# Tuning a helical minibinder against the phage transporter PnuC

The starting design is a 71-residue minibinder with two helices, both lying against the largely helical nicotinamide riboside transporter PnuC from an uncultured Caudovirales phage.

Target sequence: MKQTLTNWWFNTATWMRKDYEEWPLRFCLEISAWAGSVGCAFGMTYFLPNPPLLPLYSIWVCSTLVYAWAAWTRGSFGMLANYALLFCIDTVGLTKLVLEALK

Starting binder: SIEAMIILFILHLQAFYVELEVNELERELRKNPDDEDIAKKIEERIITAIIIHLTIPLVIRATLIEAQHNN

Predicted starting complex, target first:
């Protein structure tokens, strides 16, 4: 158990360092997008029953676009497909929220 | 609820780790393009990432439904 967690942490730190060394700007954008995604998930949960869905979904779509861009620049077409799917799902949700707000 | 926030954080940590792992595996594949073992691992990790990214919205939706029922 402890050895598995130690290896997990070591791998995470090593792989983050490698990603940063490849392209510092892309790494910083990905960290920001991850933090935004986590914040959105917390915001949707913390502010129940009436979370402010419109701004939270907007941040989510932006984070997904950052991840899709990063996957594309790496040539990682499997991960690009993953994030493209998420983008479609998130955009449908955001569009519904915008249309409801315009009523 | 606090339980949902912990679950969502763990899911985001797992997604972050899997993305880092895929990036490393793809770096290794670029060094050894004919290595089928690495390519197989990448495919498995991408499938895992898709599952995690689909699970997060499901947990959020379940939390919203629970809050409405407890209203």
């Amino acid at each position: 158990m402890k050895q598995t967690l130690t290896n997990w942490w070591f791998n995470t730190a090593t792989w983050m360092r490698k990603d940063y060394e490849e392209w510092p700007l892309r790494f910083c954008l990905e960290i920001s997008a991850w933090a935004g995604s986590v914040g959105c998930a917390f915001g949707m949960t913390y502010f129940l029953p009436n979370p402010p869905l419109l701004p939270l979904y907007s941040i989510w779509v932006c984070s997904t676009l950052v991840y899709a861009w990063a996957a594309w620049t790496r040539g990682s077409f499997g991960m690009l497909a993953n994030y493209a799917l998420l983008f479609c799902i998130d955009t449908v949700g955001l569009t519904k929220l915008v249309l409801e707000a315009l009523k | 609820s606090i339980e949902a926030m912990i679950i969502l954080f763990i899911l985001h940590l797992q997604a972050f780790y899997v993305e880092l792992e895929v990036n490393e595996l793809e770096r290794e594949l670029r060094k050894n393009p004919d290595d089928e073992d690495i390519a197989k691992k990448i495919e498995e990790r991408i499938i895992t990432a898709i599952i995690i990214h689909l699970t997060i919205p499901l947990v959020i939706r379940a939390t919203l439904i629970e809050a409405q029922h407890n209203n």

Binder helix 1 runs from the target's Phe42, past Trp34 and Trp15, to a charged patch of Lys18, Asp19 and Glu22. Helix 2 returns along the target's Met79, Asn82 and Trp60, ending by the loop containing Leu48 and Pro49.

All structures and binding changes here are computed, with no measurement to confirm them. Each mutant is compared with the parent, meaning the leading design at that point, and its mutations carry forward only if it becomes the new parent.

## 1. Positions 19 and 30

Changing glutamate 19 to glutamine and arginine 30 to methionine is predicted to be neutral. Gln19 keeps the hydrogen bond to the target's Tyr83 and removes a negative charge near its Glu30, but loses contact with Tyr67 and Met79, so the effects may cancel. Binder position 30 contributes little either way.

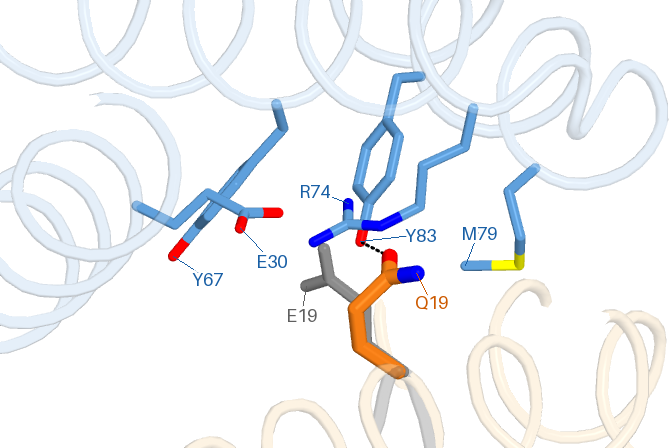
Glutamate 19 to glutamine by target Glu30, Tyr67, Met79 and Tyr83, with the old side chain gray, the new one orange and target residues blue. Here and below, any dashes link polar atoms that lie close in one sampled model; only those that persist from model to model count as bonds in the text.

## 2. Positions 13 and 26

With leucine 13 to isoleucine and glutamate 26 to glutamine, the prediction stays level. Position 13 trades the target's Trp34 for its Trp8. Gln26 still hydrogen-bonds to target Ser76, an interaction that needs no charge.

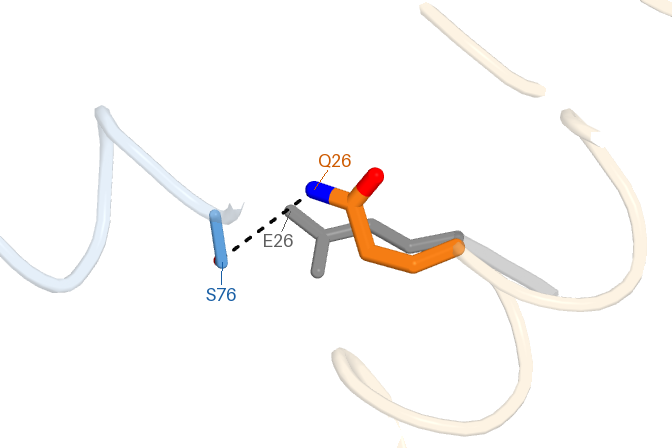
Glutamate 26 to glutamine beside target Ser76.

## 3. Positions 5 and 22

Methionine 5 to leucine plus valine 22 to isoleucine is predicted to be tolerated. Both swaps are conservative: Leu5 still rests against the target's Phe42 and Thr45, and Ile22 against its Met79.

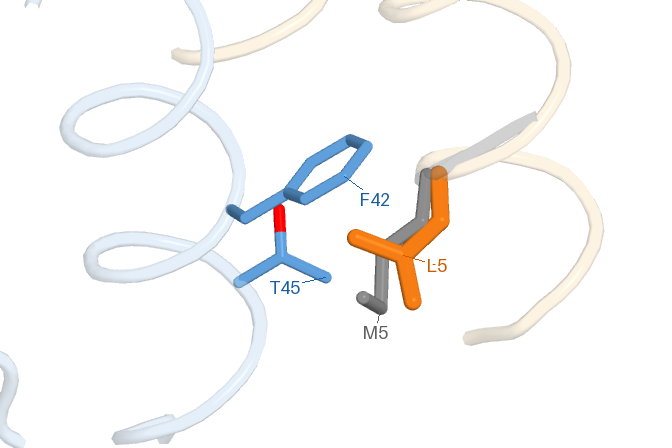
Methionine 5 to leucine with target Phe42 and Thr45.

## 4. Positions 19 and 60

Glutamate 19 to aspartate with isoleucine 60 to alanine scores about even with the parent. The shorter acid still reaches the target's Tyr83. Alanine gives up most of the packing against target Ala41, Met44 and Trp60, and the contacts don't explain why that costs so little.

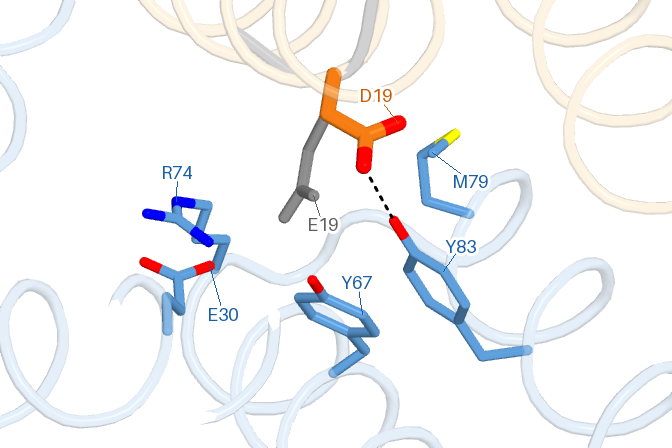
Glutamate 19 to aspartate near target Glu30, Tyr67, Met79 and Tyr83.

## 5. Positions 13 and 60

Combining leucine 13 to isoleucine with isoleucine 60 to alanine is also predicted to be neutral. Ile13 again shifts to the target's Trp8, and Ala60 only grazes its Met44. Bulk at binder position 60 seems dispensable in this parent.

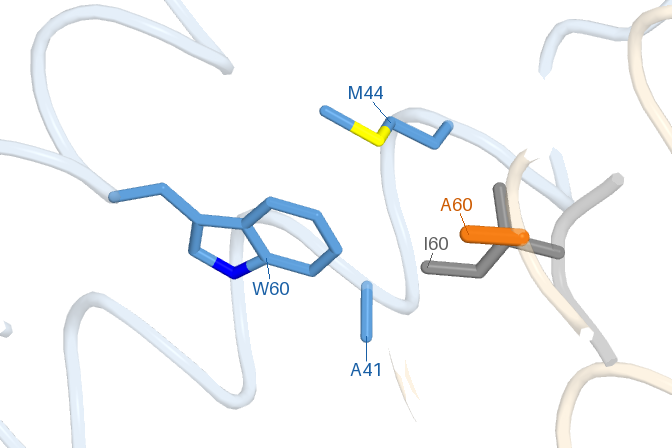
Isoleucine 60 to alanine facing target Ala41, Met44 and Trp60.

## 6. Positions 38 and 67

Isoleucine 38 to valine and alanine 67 to glycine leave predicted binding essentially unchanged. Position 38 is off the interface. Glycine loosens the contact with the target's Leu48 and Pro49, while the binder's Thr63 picks up target Thr45, perhaps compensating.

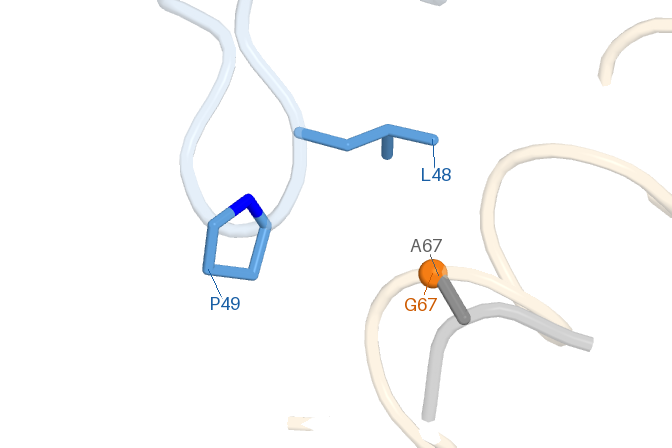
Alanine 67 to glycine beside target Leu48 and Pro49.

## 7. Positions 60 and 67

Isoleucine 60 to leucine, paired with alanine 67 to glycine, comes out even in the prediction. Leucine covers the same target residues as isoleucine (Ala41, Met44 and Trp60), and Gly67 again sits loosely by the target loop.

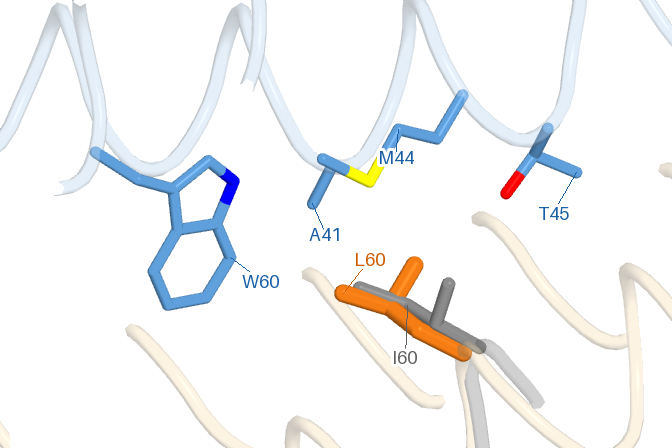
Isoleucine 60 to leucine among target Ala41, Met44, Thr45 and Trp60.

## 8. Positions 20 and 27

Leucine 20 to glutamine with arginine 27 to isoleucine is predicted to be severely damaging. The mutant has no reliable bound structure, so only the old contacts can guide us. Leu20 nestles against the target's Thr12, Trp15 and Met16, while Arg27 forms salt bridges with its Asp19 and Glu22. A polar group on the greasy patch or a hydrocarbon by the acids could each be responsible.

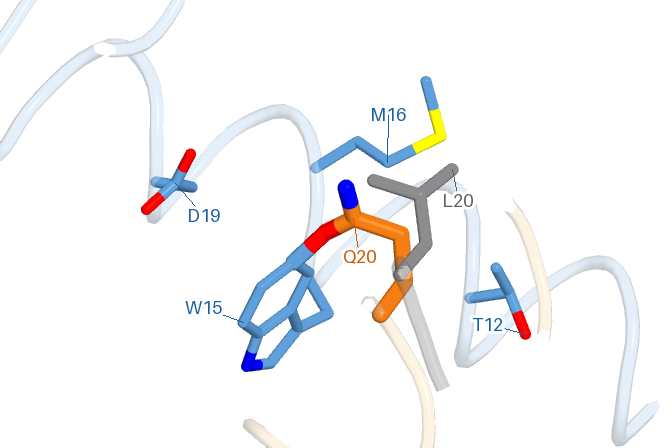
Leucine 20 to glutamine with target Thr12, Trp15, Met16 and Asp19.

## 9. Positions 50 and 64

Isoleucine 50 to threonine and leucine 64 to isoleucine are together predicted to be tolerated. Thr50 replaces packing against the target's Asn82 with a hydrogen bond, apparently a fair exchange. Ile64 keeps the nonpolar contact with target Leu48 and Pro51.

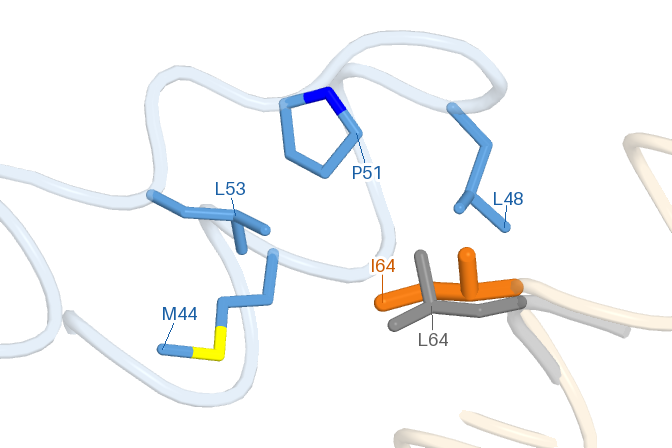
Leucine 64 to isoleucine near target Met44, Leu48, Pro51 and Leu53.

## 10. Positions 57 and 60

Proline 57 to arginine with isoleucine 60 to leucine is expected to give a much stronger binder, and this becomes the parent. Proline makes no lasting target contact, whereas arginine lies along the target's Trp60 and Leu86 and forms a salt bridge with Asp90. Removing a proline may also steady helix 2. Leu60 keeps isoleucine's partners and was part of neutral mutant 7, so arginine is the likelier cause.

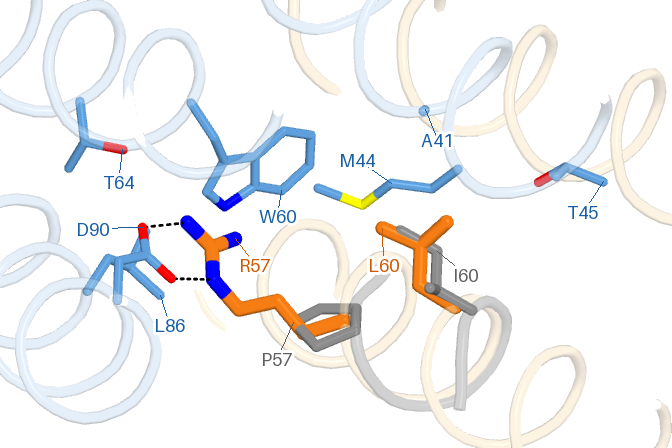
Proline 57 to arginine and isoleucine 60 to leucine, with target Met44, Trp60, Leu86 and Asp90.

## 11. Positions 57 and 60

Arginine 57 to serine with leucine 60 to isoleucine scores far below the parent. Serine loses the target's Asp90 and Trp60 and only brushes Leu86, while position 60 keeps its contacts. Since this mutant also lacks the proline, proline removal alone seems insufficient to explain the previous gain.

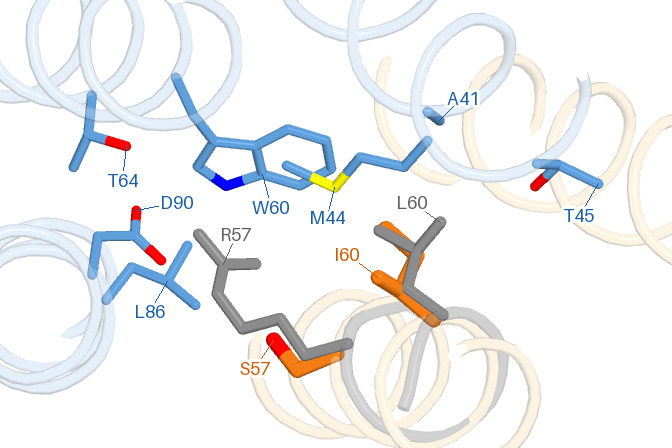
Arginine 57 to serine and leucine 60 to isoleucine, with target Met44, Trp60, Leu86 and Asp90.

## 12. Positions 5 and 57

Methionine 5 to leucine plus arginine 57 to lysine is predicted to be deleterious. Leu5 keeps its partners, as in neutral mutant 3, which points toward lysine. Yet Lys57 retains the salt bridge to target Asp90 and even adds Ile89. Arginine's flat guanidinium may fit better, and the binder's Ile56 also loses target Trp60, but the contacts don't settle it.

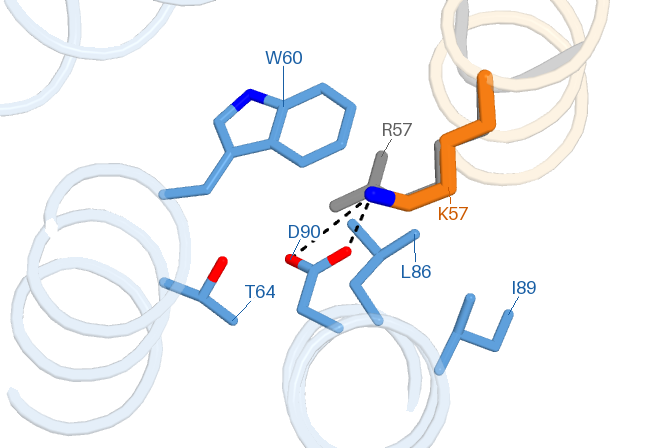
Arginine 57 to lysine among target Trp60, Leu86, Ile89 and Asp90.

## 13. Positions 2 and 5

Isoleucine 2 to lysine with methionine 5 to phenylalanine comes out ahead in the prediction and becomes the parent. Phe5 keeps the target's Phe42 and Thr45 and adds its Tyr46, plausibly because a ring suits this aromatic patch. Position 2 stays off the interface, though an indirect contribution can't be excluded.

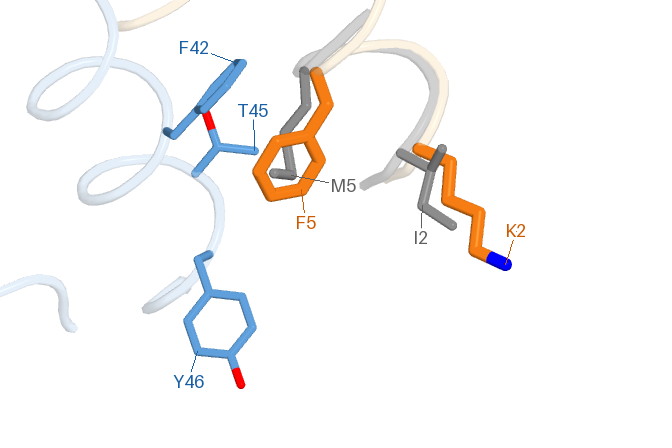
Methionine 5 to phenylalanine and isoleucine 2 to lysine, with target Phe42, Thr45 and Tyr46.

## 14. Positions 1 and 50

Serine 1 to leucine with isoleucine 50 to glutamine is expected to give a weaker binder. Leu1 makes firmer contact with the target's Thr45, and Gln50 hydrogen-bonds to the backbone of target Asn82 and reaches Leu86. These added contacts don't explain the drop. Polarity alone is a poor explanation too, since threonine was tolerated at position 50.

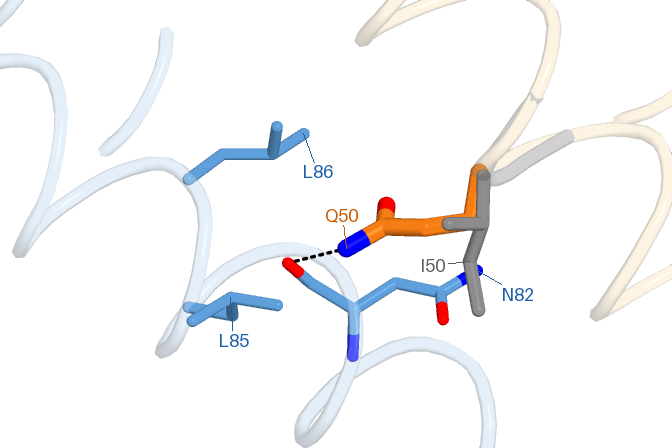
Isoleucine 50 to glutamine beside target Asn82, Leu85 and Leu86.

## 15. Positions 20 and 57

Leucine 20 to tyrosine with arginine 57 to tyrosine falls far behind in the prediction. Tyr57 touches the target's Trp60 and Ile89 but cannot form a salt bridge with Asp90. The bulkier Tyr20 leaves target Thr12 for Asp19 and Phe27, and the binder's Tyr17 loses its hydrogen bond to target Asn11. Either mutation could hurt, though losing the salt bridge echoes mutant 11.

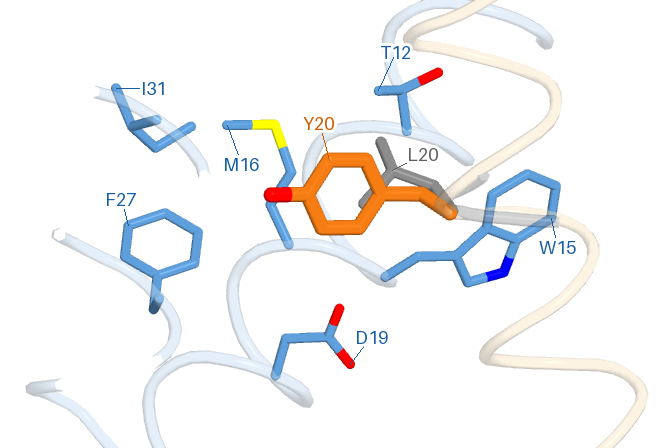
Leucine 20 to tyrosine among target Thr12, Trp15, Met16, Asp19 and Phe27.

## 16. Positions 16 and 46

Phenylalanine 16 to tyrosine with isoleucine 46 to tyrosine is predicted to be beneficial, making this the parent. Tyr16 keeps the target's Met16, Ile31 and Trp34. The binder's Tyr46 stays against target Gly78 and Met79 and gains a backbone hydrogen bond with Asn82, while its Ile50 and Leu54 settle onto target Leu86. Helix 2 may be better seated, but similar contacts appear in mutant 14, and neither tyrosine is tested alone.

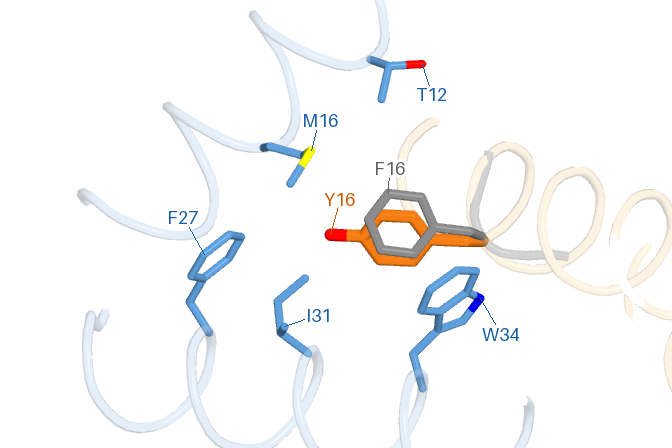
Phenylalanine 16 to tyrosine with target Met16, Phe27, Ile31 and Trp34.

## 17. Positions 1 and 27

Serine 1 to leucine with arginine 27 to lysine is predicted to be strongly deleterious. Lysine keeps the salt bridge to the target's Glu22 but loses the one to Asp19, as the binder's Asn23 loses its hydrogen bond to that same aspartate. Arginine's broader head probably serves both acids better. Leu1 again meets target Thr45, and since it also appears in mutant 14, it may share the blame.

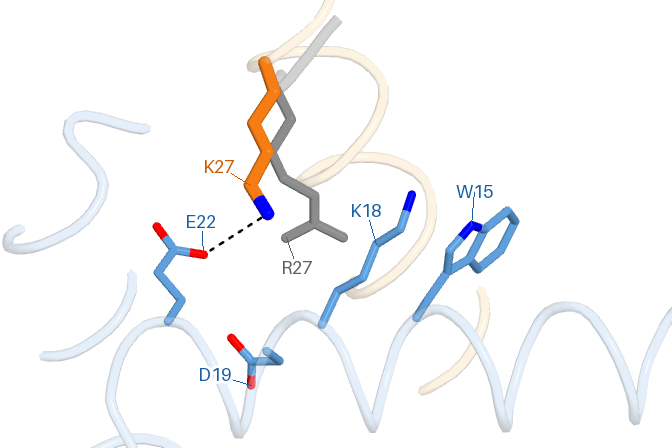
Arginine 27 to lysine near target Trp15, Lys18, Asp19 and Glu22.

## The resulting design

Mutant 16 is the best overall, scoring far above the start with a confidently predicted interface. It carries Lys2, Phe5, Tyr16, Tyr46, Arg57 and Leu60.

Final binder: SKEAFIILFILHLQAYYVELEVNELERELRKNPDDEDIAKKIEERYITAIIIHLTIRLVLRATLIEAQHNN

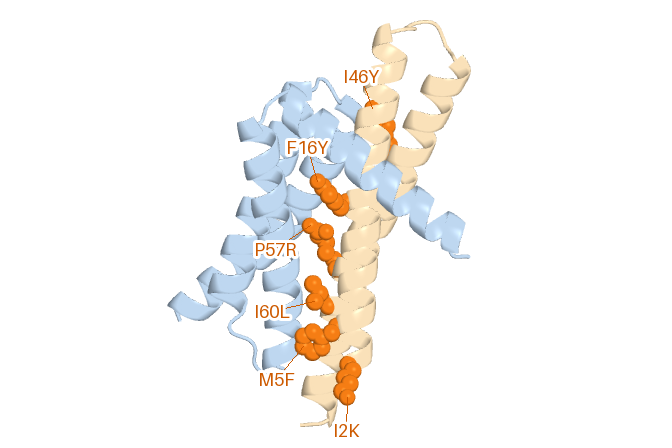
The whole final complex, with the target pale blue, the binder pale orange and side chains that differ from the start as orange spheres.

## What this target wants

The predictions favor a broad hydrophobic interface anchored by arginines: binder Arg57 reaching the target's Asp90 across Trp60 and Leu86, and binder Arg27 spanning target Asp19 and Glu22. Every mutant replacing either one scores lower, even with lysine.

They also favor the designs with phenylalanine at binder position 5, against target Phe42 and Tyr46, and tyrosines at 16 and 46, against target Trp34 and Met79 respectively. Binder positions 13, 19, 22, 26, 60, 64 and 67 tolerate the modest changes tried.

Keep leucine at binder position 20, against target Trp15 and Met16, and be wary of Leu1 and Gln50. Those cautions are less certain, because each change came with another plausible culprit.